Researcher: The target is a CBS domain-containing protein from Asticcacaulis.

Target sequence: MHVKDIMSADFKFARPQTTLREAAVLMRDGDYGYLPIGDSEKLKGAVTDRDIVIRAVAAGLSADTPVSEIMSESIIYCFEDDDIREAADMMKREQIRRLAVLNDAKRLVGIITLGDIARADEQRLAGEIELQVAQPA

Starting minibinder: MKGLTPREQRIAELEDERREMRRSFSAILHELRQAGASPELINRVDDIGAEKGLQYAQAIKALQ

Folding the sequences together gives this model.
Amino acid sequence: MHVKDIMSADFKFARPQTTLREAAVLMRDGDYGYLPIGDSEKLKGAVTDRDIVIRAVAAGLSADTPVSEIMSESIIYCFEDDDIREAADMMKREQIRRLAVLNDAKRLVGIITLGDIARADEQRLAGEIELQVAQPA
Amino acid sequence: MKGLTPREQRIAELEDERREMRRSFSAILHELRQAGASPELINRVDDIGAEKGLQYAQAIKALQ
């Protein structure tokens, strides 16, 4: 099973000049704590809700501060054709719950979460149980 | 005759090599982050790995 089979292709990303206020609104309204940052062609960074608390609020930065001032400029990501177990291993190693998903040209094509992997595994297990229950005796 | 053709076998080898290369670069990038390497260095190393991955993708496509 590949990352592209279960990833979310309906994702939002923001520009480097997006303010912390705007990023927080996007996170609140989308119910997620991870926001990739880039322009129309290239991923440039990412910011989390924890980053906003630790790097901005704790430092006394205003909500009008651009996310580029606090974002992570090295992105942890996987490829759309990776096996989902490789994505899960990366999440464990890096202690993160979300990965940006890129194609071979390094363009953002989706986001995969630990929840996505868990749901796919639960559906596989449920299918195995249903198949087994459907057998006579 | 039911086994893989030489072309199919070569594609599978390239896919395995790419997977191992991606795993190795992921581990290297992790160590660089742990060591506090600059974002610029991490991104340069990442770009090297991504370019190698693109070479595998192109080689596989040429066999299909």
């Amino acid at each position: 099973m590949h990352v592209k089979d279960i990833m979310s292709a309906d994702f939002k990303f923001a520009r480097p000049q997006t303010t912390l206020r705007e990023a927080a609104v996007l996170m609140r309204d989308g119910d997620y704590g991870y926001l990739p940052i880039g322009d129309s062609e290239k991923l440039k960074g990412a910011v989390t809700d924890r980053d906003i608390v630790i790097r901005a609020v704790a430092a006394g930065l205003s909500a009008d501060t651009p996310v580029s001032e606090i974002m992570s400029e090295s992105i942890i990501y996987c490829f759309e054709d990776d096996d989902i177990r490789e994505a899960a291993d990366m999440m464990k190693r890096e202690q993160i719950r979300r990965l940006a998903v890129l194609n071979d040209a390094k363009r953002l094509v989706g986001i995969i979460t630990l929840g996505d992997i868990a749901r796919a595994d639960e559906q596989r297990l449920a299918g195995e149980i249903e198949l087994q229950v459907a057998q006579p005796a | 005759m039911k086994g893989l053709t030489p072309r199919e076998q070569r594609i599978a080898e390239l896919e395995d090599e790419r997977r191992e290369m991606r795993r190795s670069f992921s581990a290297i990038l992790h160590e660089l982050r742990q060591a506090g390497a600059s974002p610029e260095l991490i991104n340069r190393v990442d770009d090297i790995g991504a370019e190698k991955g693109l070479q595998y993708a192109q080689a596989i496509k040429a066999l299909q």

Modeller: All structures and binding effects here are computed estimates, with no experimental test behind them.

Researcher: What does the binder replacement A12V mean for target engagement?

Modeller: Engagement is predicted to stay about the same. Position 12 is in the binder's first helix, where neither alanine nor the bulkier valine keeps a steady contact with the target. The starting design remains the incumbent, the best so far and the basis for each round until something beats it.

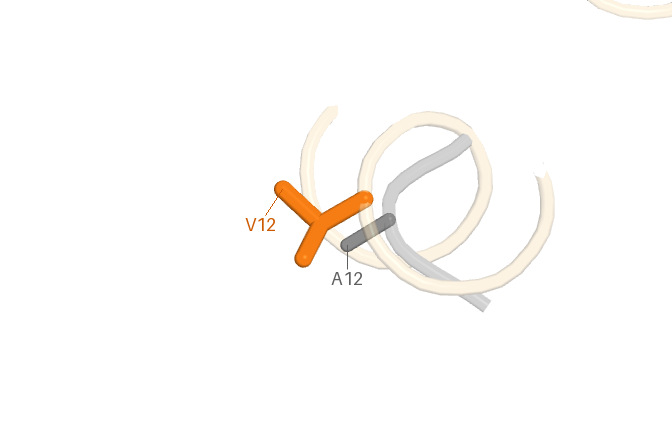
A12V, with no target residue near enough to draw; close-ups show the old side chain in gray, the new in orange and target residues in blue. Dashes in these pictures mark polar contacts in a single prediction; the discussion ignores those that don't recur across predictions.

Researcher: Is R23A better, worse or the same as the incumbent for binding?

Modeller: Worse, by prediction. Binder R23, in the first helix, forms a salt bridge with target E86. Alanine has neither the charge nor the reach for that, which may be why the variant cannot be placed confidently on the target.

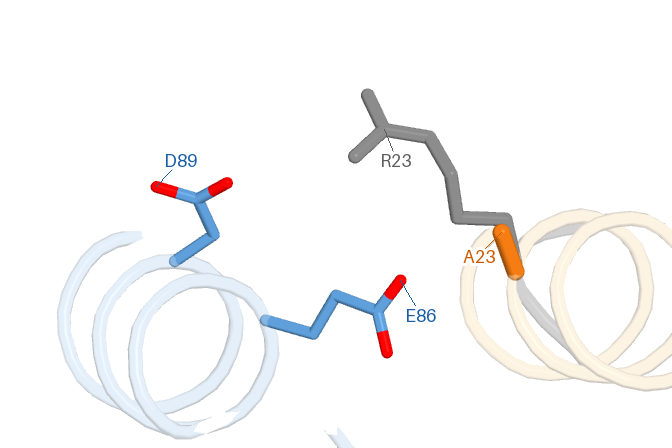
R23A with target E86 and D89.

Researcher: How does D46G compare with the incumbent in affinity?

Modeller: Its predicted affinity falls short. From the second helix, binder D46 rests against target Y77, hydrogen-bonds to it and forms a salt bridge with target K106. Glycine removes that side chain and may also loosen the helix. No reliable bound arrangement emerges.

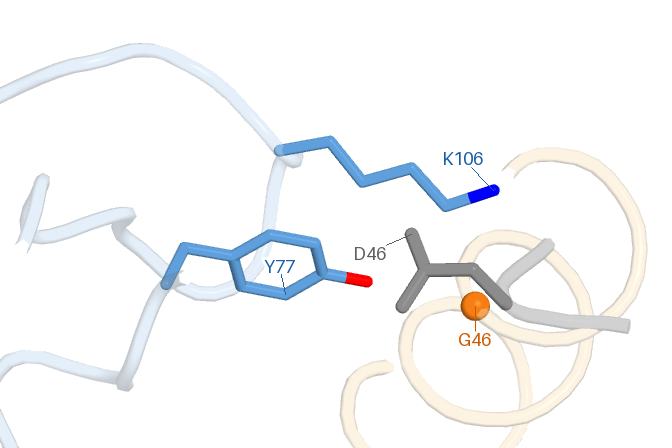
D46G with target Y77 and K106.

Researcher: What does R22M do to the strength of the complex?

Modeller: It is expected to weaken it greatly. Binder R22, in the first helix, lies against target F79 and forms salt bridges with target D81, D82 and D104. The variant's placement is uncertain, but while methionine could plausibly cover the aromatic ring, it has no charge to offer that acidic cluster.

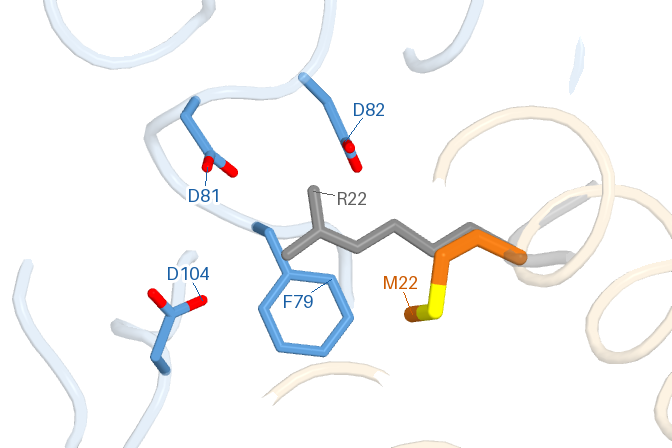
R22M laid onto the incumbent's pose, with target F79, D81, D82 and D104.

Researcher: Does K52L make a stronger binder than the incumbent, or a weaker one?

Modeller: A weaker one, as modelled, with no dependable pose. Binder K52 sits in the second helix and has no lasting contact with the target, so the contacts do not explain this loss.

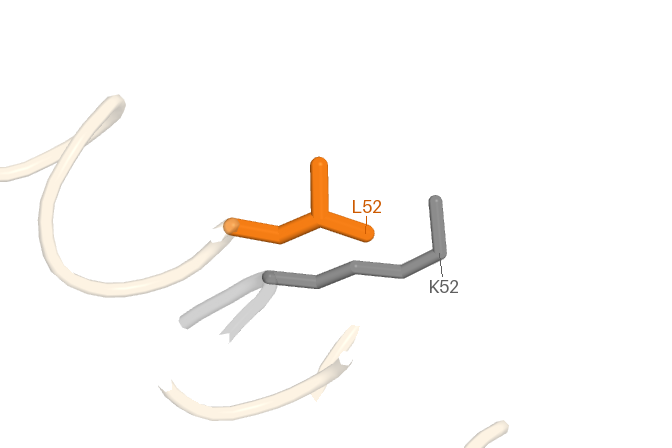
K52L, with no target residue close enough to draw.

Researcher: Is binding impaired by D46S?

Modeller: Yes, predicted binding is severely impaired, and the bound position is unresolved. Serine can hydrogen-bond, but it is shorter than aspartate and neutral. It cannot form the salt bridge with target K106 and may fail to reach target Y77.

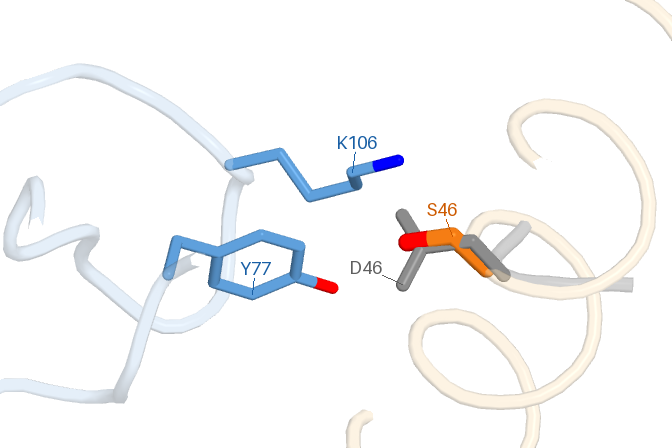
D46S laid onto the incumbent's pose, with target Y77 and K106.

Researcher: What consequence do you predict for engagement with S26E?

Modeller: Probably much weaker engagement. Binder S26, in the first helix, hydrogen-bonds to target R93. Glutamate might seem a natural partner for arginine, but target D82 is also nearby, and repulsion could outweigh that attraction. This is an inference, since the variant has no trustworthy pose.

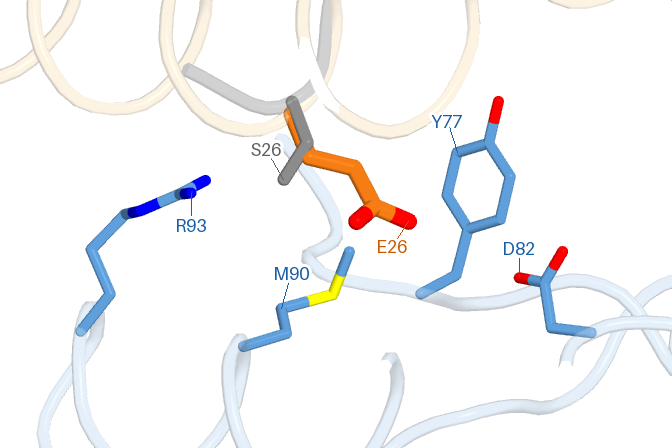
S26E laid onto the incumbent's pose, with target Y77, D82, M90 and R93.

Researcher: Does R18D bind better than the incumbent, worse or the same?

Modeller: Far worse, in the prediction. Binder R18, in the first helix, makes a salt bridge with target D81. Aspartate reverses the charge, presumably turning attraction into repulsion, and the variant finds no convincing position on the target.

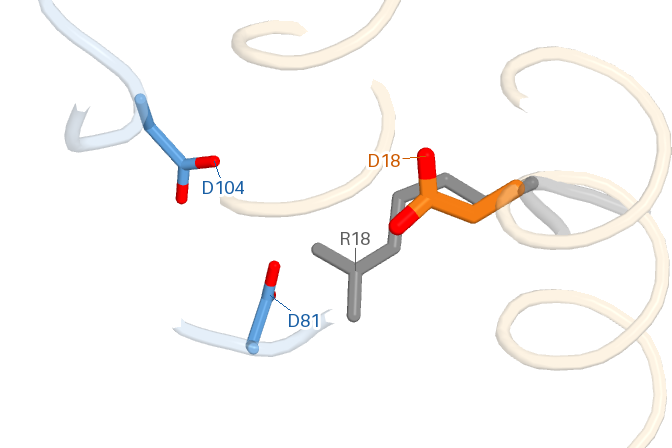
R18D laid onto the incumbent's pose, with target D81 and D104.

Researcher: Where does R33E stand against the incumbent in affinity?

Modeller: Its computed affinity is lower. Binder R33, late in the first helix, leans on target I76 and forms a salt bridge with target E94. The shorter, negative glutamate would likely repel that acid and lose some packing, though its contacts cannot be assigned with confidence.

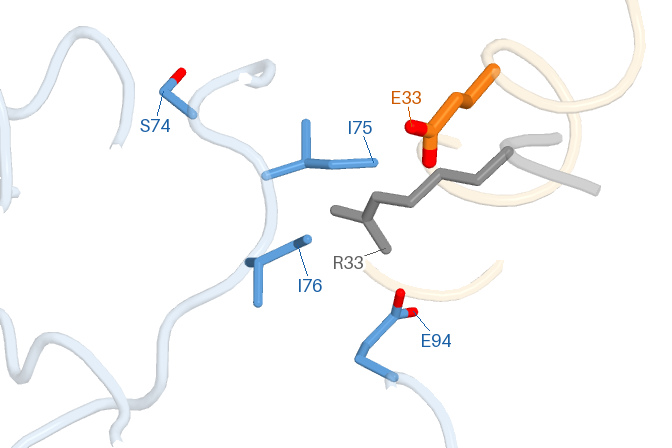
R33E with target S74, I75, I76 and E94.

Researcher: How does D46V affect the strength of the complex?

Modeller: It greatly weakens the modelled complex and leaves the pose in doubt. Valine's side chain can neither hydrogen-bond to target Y77 nor pair with target K106, and its branching suits helices poorly. Together with glycine and serine, it suggests that the carboxylate is what matters here.

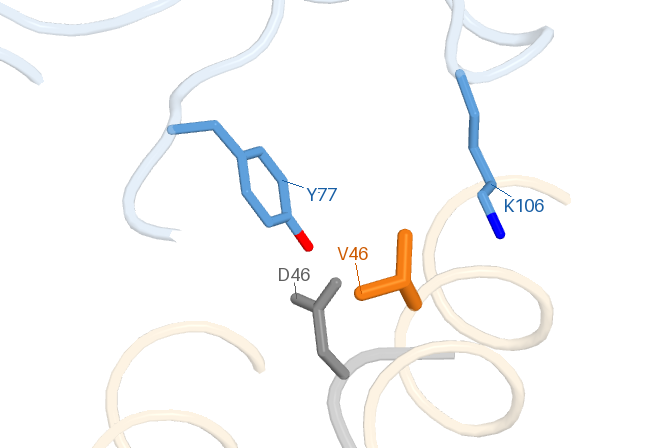
D46V with target Y77 and K106.

Researcher: Which describes A57S, a stronger binder or a weaker one?

Modeller: A stronger binder, by prediction. Binder A57, in the second helix, simply rests against target D104. Serine adds a hydroxyl that hydrogen-bonds to this acid with little extra bulk, a plausible source of the gain. Binder R19 also comes to lie against target E86. The A57S variant becomes the incumbent.

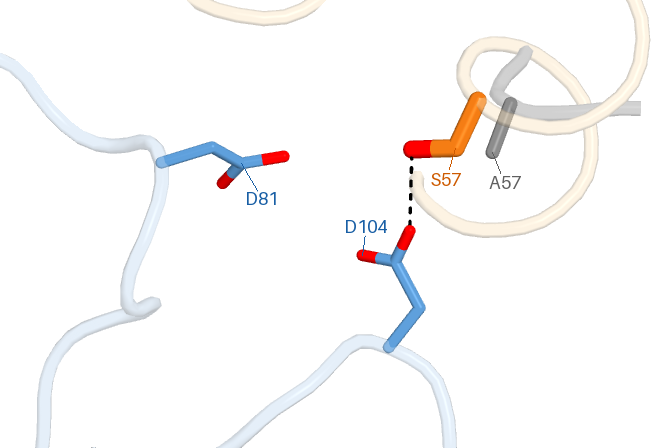
A57S with target D81 and D104.

Researcher: Does S57K impair binding?

Modeller: Yes, it is predicted to. Lysine trades serine's hydrogen bond to target D104 for salt bridges with target D81 and D104, and binder P39 gains packing against target E73. However, binder R18 loses its bridge to D81, and binder R22 loses its bridges to both acids. Lysine seems to compete for partners the arginines already hold. S57 stays.

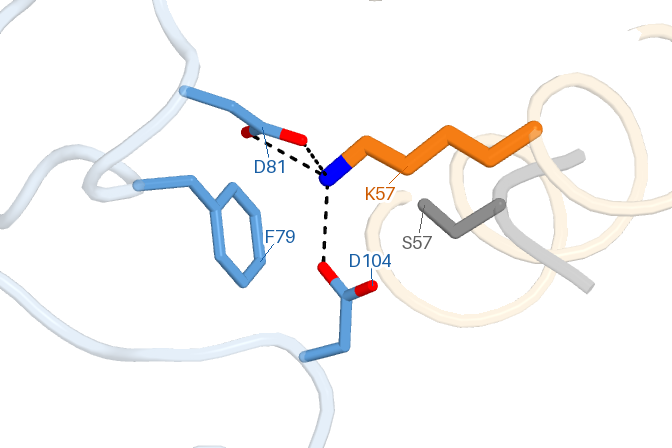
S57K with target F79, D81 and D104.

Researcher: What is the expected effect of P39V on engagement?

Modeller: Stronger engagement is expected. Binder P39, at the start of the second helix, only grazes target E73 in the incumbent, whereas valine packs against it. A backbone hydrogen bond also appears between binder S26 and target R93, so the binder may be seated more snugly overall. P39V joins A57S in the incumbent.

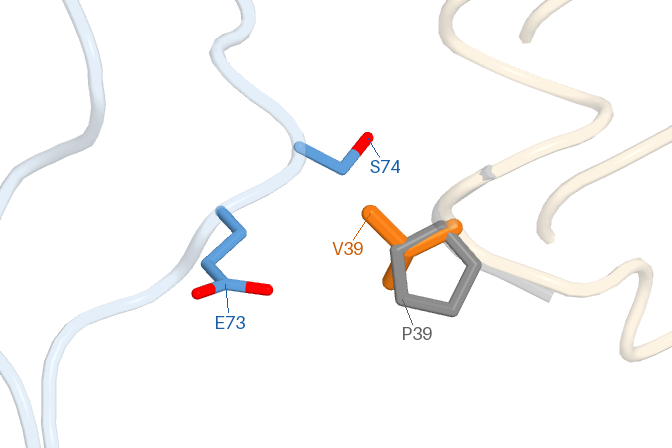
P39V with target E73 and S74.

Researcher: For binding, is V39K better, worse or the same?

Modeller: Worse, as computed. Lysine keeps the packing against target E73 and adds a salt bridge to it, so the contacts do not account for the decline. Perhaps the charge pair fails to repay the cost of restraining a flexible, well-hydrated side chain. V39 is kept.

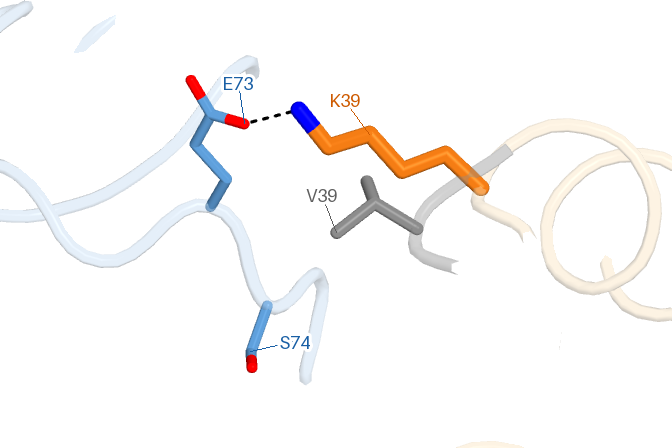
V39K with target E73 and S74.

Researcher: How does the affinity of S26R compare with the incumbent's?

Modeller: It is predicted to outperform the incumbent. Position 26 gives up its hydrogen bonds to target R93, including the backbone one, while arginine forms a salt bridge with target D82 and lies against target M90. Elsewhere, binder R18 gains packing against target D81, and binder R33 loses a hydrogen bond to target S74. Given how glutamate fares here, this site appears to favor length combined with positive charge. S26R is carried forward.

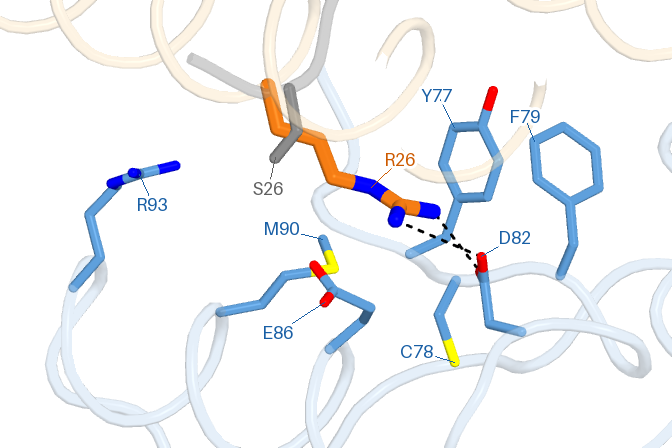
S26R with target Y77, C78, F79, D82, E86, M90 and R93.

Researcher: What does R18Y do to the complex's strength?

Modeller: It sharply weakens it in the prediction, with no clear bound arrangement. In the incumbent, binder R18 both packs against target D81 and forms a salt bridge with it. Tyrosine offers bulk and a hydroxyl but, like aspartate, no positive charge, which is probably what this position needs. R18 stays.

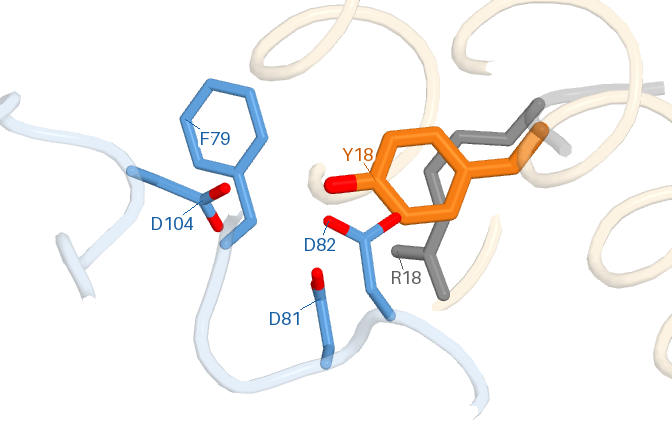
R18Y laid onto the incumbent's pose, with target F79, D81, D82 and D104.

Researcher: Which design comes out best overall?

Modeller: The one carrying S26R+P39V+A57S. It is predicted to bind far better than the start, and its interface is modelled with confidence.

Final sequence: MKGLTPREQRIAELEDERREMRRSFRAILHELRQAGASVELINRVDDIGAEKGLQYSQAIKALQ

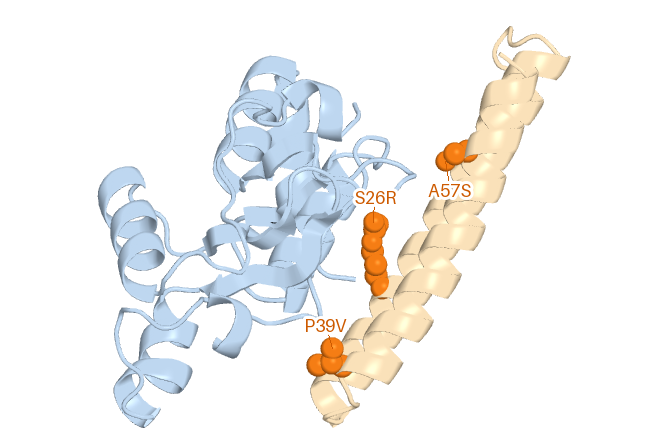
The final complex, with the target in pale blue, the binder in pale orange and the S26R+P39V+A57S side chains as orange spheres.

Researcher: What does this target want from a binder?

Modeller: The predictions favor an arginine-rich first helix facing the target's acids. Binder R18 pairs with target D81, R22 with D81, D82 and D104, R23 with E86, R26 with D82, and R33 with E94. These long side chains also supply packing against target F79, M90 and I76.

On the binder's second helix, they favor shorter residues: valine at 39 against target E73, aspartate at 46 for target Y77 and K106, and serine at 57 for target D104. Binder R19, H30, N43, D47, A50 and L54 also make contacts, but no round tests them.

They disfavor removing or reversing the charge of the salt-bridging arginines, placing glutamate at 26, and exchanging binder D46 for glycine, serine or valine. Leucine at 52 is also disfavored, for no evident reason. Nor does positive charge help everywhere: lysine at 39 or 57 gains salt bridging yet lowers predicted binding, so a new charge pair has to be weighed against its costs, including any contacts it displaces.